# Editing a minibinder against a cyanobacterial OmpR/PhoB-type protein

Our target was an OmpR/PhoB-type domain-containing protein from Cyanophyceae: MSINDLEFLHGAAFLRLLKGTSHVSISYLSCIHPSLYLTESQNKQSAILFKISKKPNSSWSFSFSSQEEFALISFHKSYPDIKLFIALICHRDGICCLSEEQLWTILDQNEGLANQRISVKRELRGSYYVKGTGRVPLERTIPQNNWPDAILSA

We began with this 87-residue minibinder: MSEKKITVTLNEGGITIKLSDPKMIGLYIVYVVAAAEALKLDSEEVIELLEKYASSVTLSAPLNLDDEEAFDLAEKAKKIYEKLEKQ

Let me walk you around the site. The binder's first strand paired with a target strand running from Ser22 to Tyr28. Its first and third helices covered a largely hydrophobic target surface including Phe8, Ala12, Phe14 and Leu15, bordered by the charged Asp5, Arg16 and Arg92. Every structure and binding verdict here came from computation, not experiment.

## 1. p.Glu68Arg and p.Lys78Ser

Built from the starting design, the variant with p.Glu68Arg and p.Lys78Ser was predicted to bind neither more strongly nor more weakly. In the binder's third helix, Glu68 had only grazed target Arg92, and arginine found no lasting partner. Ser78 kept lysine's contact with target Phe8 but lost its salt bridge to Asp5, suggesting that bridge was dispensable. Neither edit was kept.

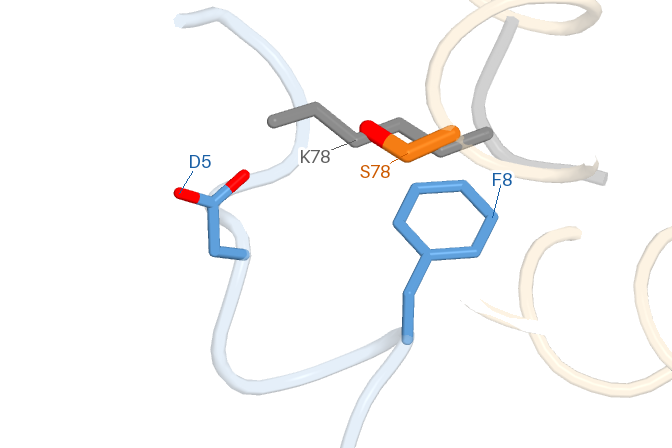
Here is p.Lys78Ser by target Asp5 and Phe8, with the old side chain gray, the new one orange and target residues blue. Throughout, dashed lines are the polar contacts of just the one model drawn; some don't hold up in repeat predictions, and the text doesn't count them.

## 2. p.Asp67Pro and p.Ala74Gly

With p.Asp67Pro and p.Ala74Gly, the modelled binder fell far short of the starting design. Pro67 still touched target Arg16 but could not replace aspartate's salt bridge. Gly74 lacked the methyl group that had rested on target Ala12. Either loss could have mattered, as could a less stable third helix.

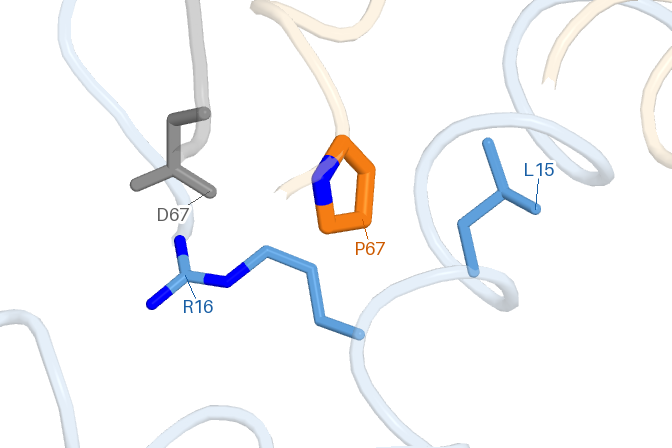
This is p.Asp67Pro near target Leu15 and Arg16, with the old binder laid onto the new pose.

## 3. p.Ala34Glu

If I had to sum up the prediction for p.Ala34Glu, it'd be far worse. Both side chains reached from the first helix to target Leu15. My inference is that a larger, charged group fitted poorly against that hydrophobic residue. The starting design stayed.

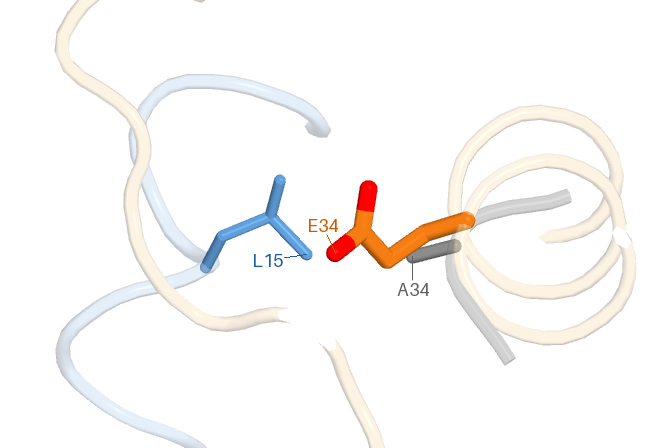
Here is p.Ala34Glu beside target Leu15.

## 4. p.Leu27Ile

The p.Leu27Ile variant, also built from the starting design, was the stronger predicted binder. This first-helix position kept target Gly11 and Phe14, exchanged Ile26 for Glu7 and Tyr37, and hydrogen-bonded to Glu7 through its own backbone. Isoleucine branches closer to the backbone, which may have seated the helices better, since binder Leu73 and Ala74 also gained contacts. This became the best design so far.

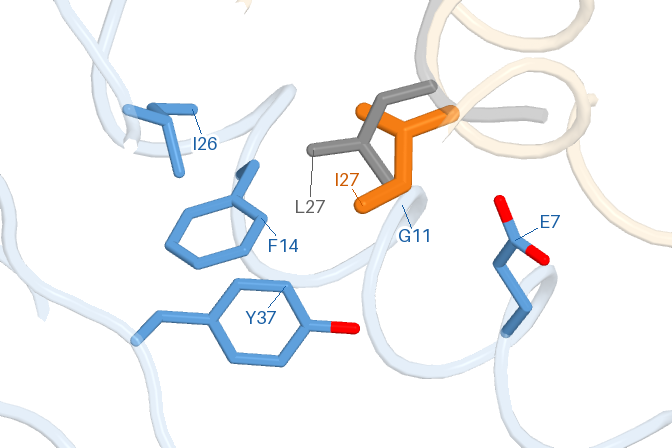
You see p.Leu27Ile among target Glu7, Gly11, Phe14, Ile26 and Tyr37.

## 5. p.Ile25His and p.Tyr31Asn

With p.Ile25His and p.Tyr31Asn, the binder was predicted to underperform the best design so far. In the first helix, Tyr31 had lain against target Phe14, Leu15 and Leu18 and hydrogen-bonded to the Phe14 backbone. The short, polar asparagine hardly reached that patch. His25 picked up target Tyr28, but I suspect the missing tyrosine ring counted for more.

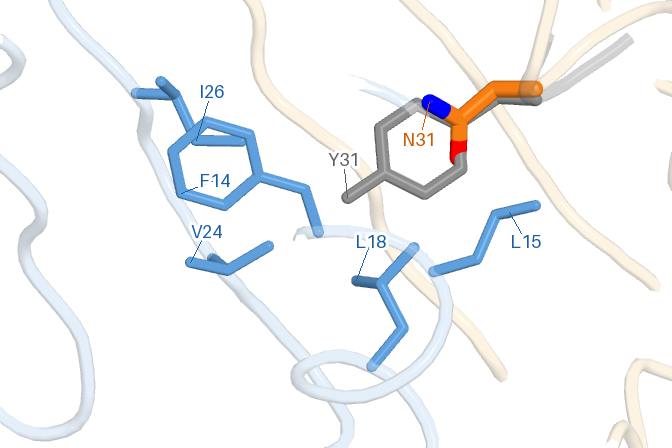
This is p.Tyr31Asn with target Phe14, Leu15 and Leu18.

## 6. p.Lys5Trp and p.Val30Leu

In a word, the prediction for p.Lys5Trp with p.Val30Leu was worse. Trp5, in a binder loop, leaned on target Ser27. In the first helix, Leu30 retained valine's contacts with target Gly11 and Leu15 but lost Phe8. Valine's shape may have suited that spot better, though neither edit was tested alone.

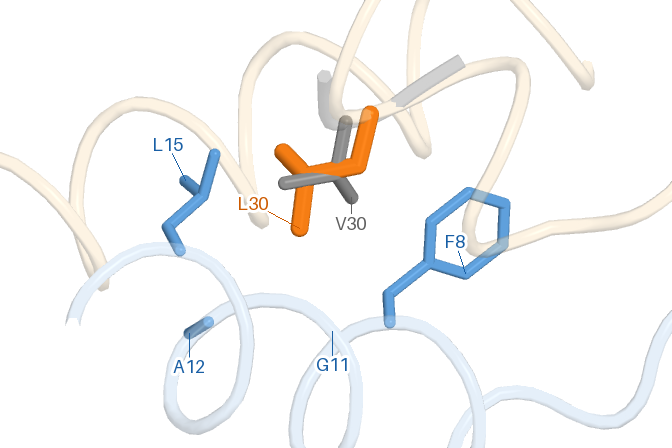
Here is p.Val30Leu facing target Phe8, Gly11, Ala12 and Leu15.

## 7. p.Lys5Arg, p.Leu10Gln and p.Gly26Val

Adding p.Lys5Arg, p.Leu10Gln and p.Gly26Val to the best design so far gave a stronger predicted binder. Arg5 settled against target Ser27, which lysine had only brushed. On the binder's strand, Gln10 preserved the pairing with target Ser22, and its amide added a hydrogen bond to the Gly20 backbone. In the first helix, Val26 traded glycine's backbone hydrogen bond to target Glu7 for packing against Glu7 and Phe8. Any of these could have helped, and all were carried forward.

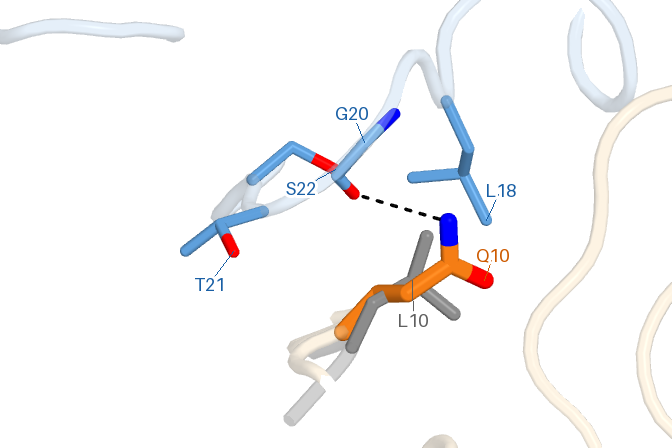
You see p.Leu10Gln alongside target Leu18, Gly20, Thr21 and Ser22.

## 8. p.Glu75Lys and p.Ala77Phe

With p.Glu75Lys and p.Ala77Phe, computed performance dropped far below the best design so far. Beforehand, these third-helix positions had supplied a salt bridge to target Arg92 and a contact with Phe8, respectively. The variant could not be placed reliably, so charge repulsion and crowding remained only guesses.

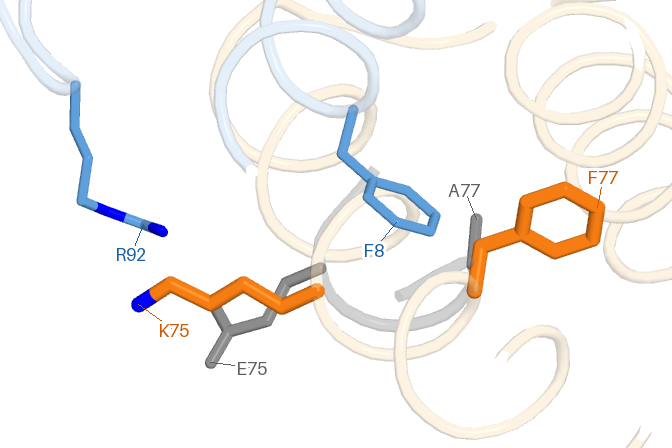
Here are p.Ala77Phe and p.Glu75Lys with target Phe8 and Arg92.

## 9. p.Met24Ile and p.Ala77Ile

My summary of the prediction for p.Met24Ile with p.Ala77Ile would be much worse. From a binder loop, the flexible Met24 had reached target Ile26, Tyr28 and Tyr37, whereas the shorter, branched isoleucine held none of them. Ile77 still met target Phe8. The lost loop packing was a plausible cause, but so was extra bulk at position 77.

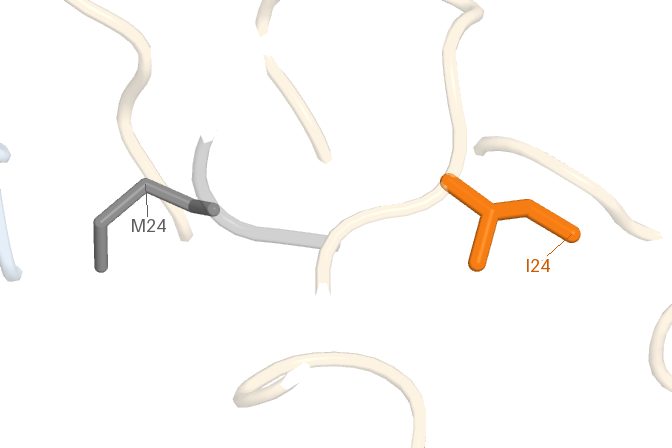
This is p.Met24Ile, with the old binder laid onto the new pose and no target residue near enough to draw.

## 10. p.Ile6Leu and p.Pro62Arg

The variant with p.Ile6Leu and p.Pro62Arg was expected to bind more strongly than the best design so far. Leu6 maintained the strand's backbone hydrogen bond to target Ile26, though it no longer packed there. In a loop, Arg62 reached target Gly20, where proline had made no consistent contact. Binder Ile27 also regained target Gly11 and Tyr37, so the benefit may have been partly indirect. Both edits were kept.

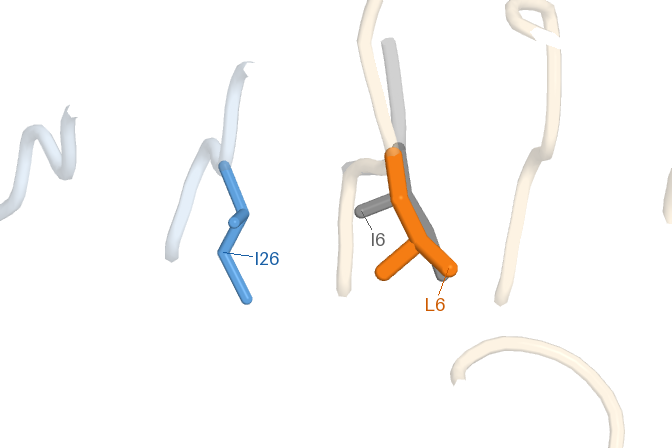
Here is p.Ile6Leu opposite target Ile26.

## 11. p.Val8Thr, p.Ala34Met and p.Arg62Gln

With p.Val8Thr, p.Ala34Met and p.Arg62Gln, the modelled binder greatly underperformed the best design so far. The original residues had touched target Leu18, Leu15 and Gly20, respectively. No trustworthy pose emerged, so contacts could not explain the drop. Added polarity at binder position 8 and bulk at 34 were both possibilities.

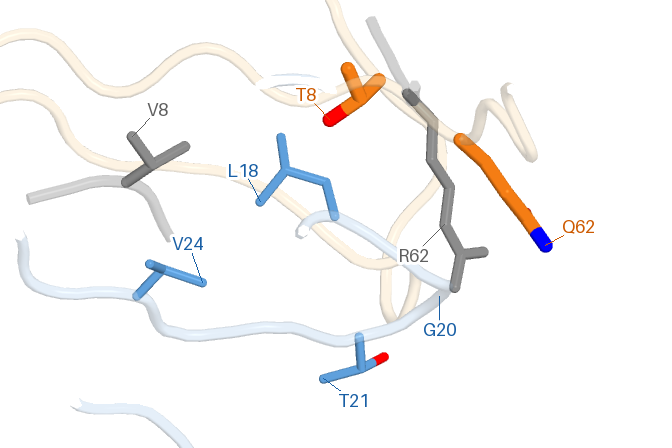
You see p.Val8Thr and p.Arg62Gln near target Leu18, Gly20, Thr21 and Val24, with the variant laid onto the earlier pose.

## 12. p.Leu6Tyr, p.Val8Pro and p.Asp72Gln

Put briefly, p.Leu6Tyr, p.Val8Pro and p.Asp72Gln were together predicted to be far worse. The binder shifted, and the edited positions lost their backbone hydrogen bonds to target Ile26 and Val24 and their salt bridge to Arg92. Proline lacks the backbone hydrogen used in strand pairing, making it a natural suspect, although its effect was not isolated.

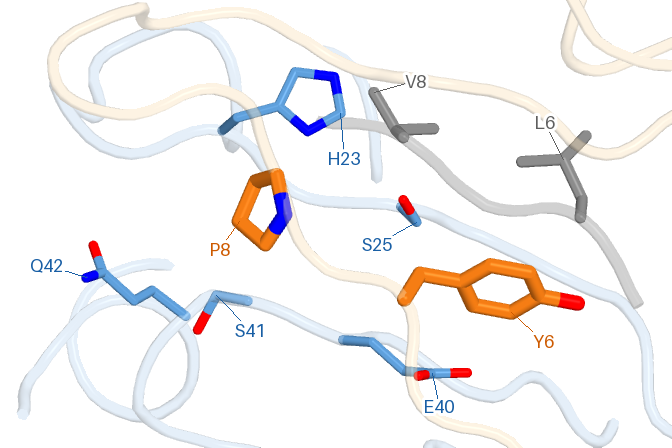
Here are p.Val8Pro and p.Leu6Tyr with target His23, Ser25, Glu40, Ser41 and Gln42, the old binder laid onto the new pose.

## 13. p.Arg5Gln and p.Ala77Leu

Built from the best design so far, the variant with p.Arg5Gln and p.Ala77Leu was the weaker predicted binder. Gln5 exchanged arginine's hydrogen bond to target Ser25 for bonds to Ser27 and Tyr28. Leu77, like alanine, rested on target Phe8. The new bonds brought no net benefit, perhaps because leucine disturbed the fit of the helices.

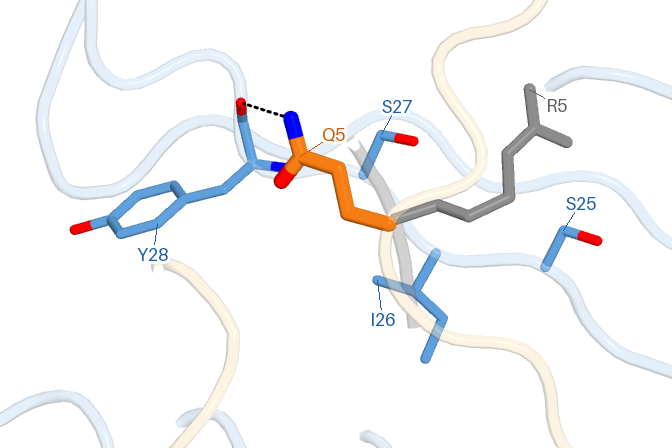
This is p.Arg5Gln along target Ser25, Ile26, Ser27 and Tyr28.

## 14. p.Ala34Phe

With p.Ala34Phe alone, the binder's predicted performance trailed the best design so far. The ring still touched target Leu15, but binder Gln10 and Leu65 lost their hydrogen bonds to target Gly20 and Arg16. Since both glutamate and phenylalanine did harm here, I would infer that space was limited.

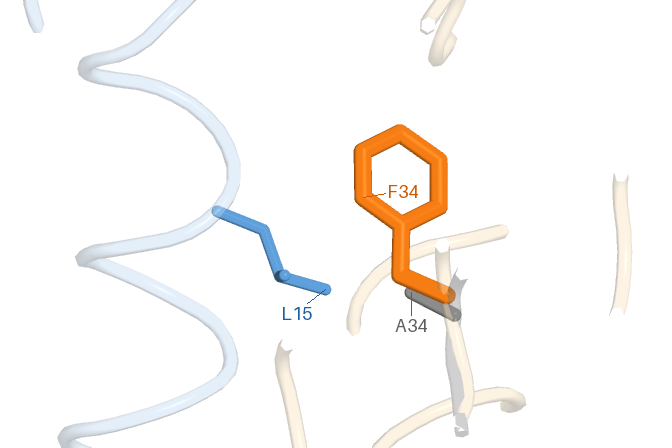
Here is p.Ala34Phe beside target Leu15.

## 15. p.Asn11Thr, p.Asp66Gln and p.Ala77Ile

One word covered the computed result for p.Asn11Thr, p.Asp66Gln and p.Ala77Ile: worse. Before and after, binder positions 11 and 66 merely skimmed target Thr21 and Arg16. Ile77 stayed on target Phe8, while nearby binder Ala74 lost target Ala12. That hinted at crowding along the third helix, without proving it.

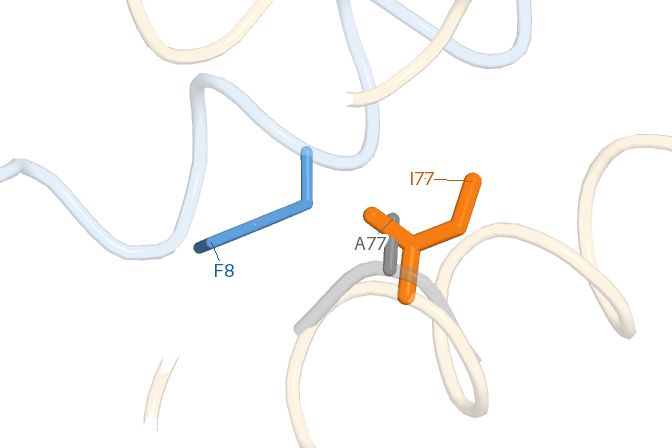
You see p.Ala77Ile next to target Phe8.

## What this target wants from a binder

The overall best was variant 10, predicted to bind far better than the start. It carried p.Lys5Arg, p.Ile6Leu, p.Leu10Gln, p.Gly26Val, p.Leu27Ile and p.Pro62Arg.

Its sequence was: MSEKRLTVTQNEGGITIKLSDPKMIVIYIVYVVAAAEALKLDSEEVIELLEKYASSVTLSARLNLDDEEAFDLAEKAKKIYEKLEKQ

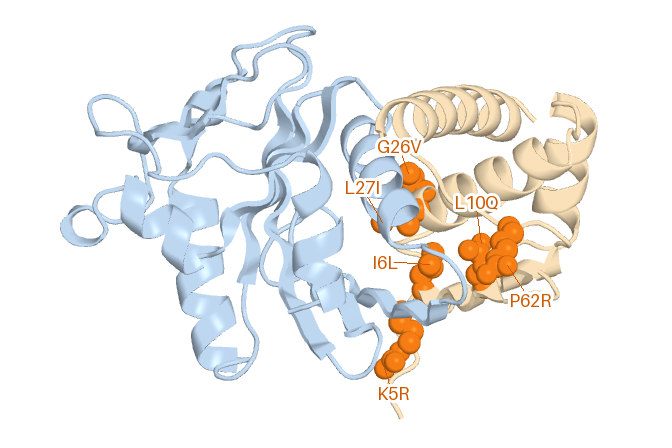
This is the whole final complex, with the target pale blue, the binder pale orange and side chains changed from the start as orange spheres.

So what should you take home? The predictions favored a binder strand paired through positions 6, 8 and 10 with target Ile26, Val24 and Ser22. Beside it, they favored hydrophobic coverage from the binder's flexible Met24, branched Val26, Ile27 and Val30, and aromatic Tyr31. Of the retained edits, only p.Leu27Ile earned individual credit; the rest, including the long polar side chains at 5, 10 and 62, arrived in groups.

On the third helix, the favored design kept Phe71 against target Leu9, Ala12 and Ile89, with acidic Asp67 and Asp72 facing target Arg16 and Arg92. It also kept small alanines at binder positions 34, 74 and 77, against target Leu15, Ala12 and Phe8.

As for what to avoid, the predictions argued most directly against enlarging binder Ala34. Every variant enlarging Ala77 also lost ground, though always alongside other edits. With that same caveat, I would avoid proline in the pairing strand, shortening Met24 or Tyr31, and removing the acids that formed salt bridges with the target's arginines.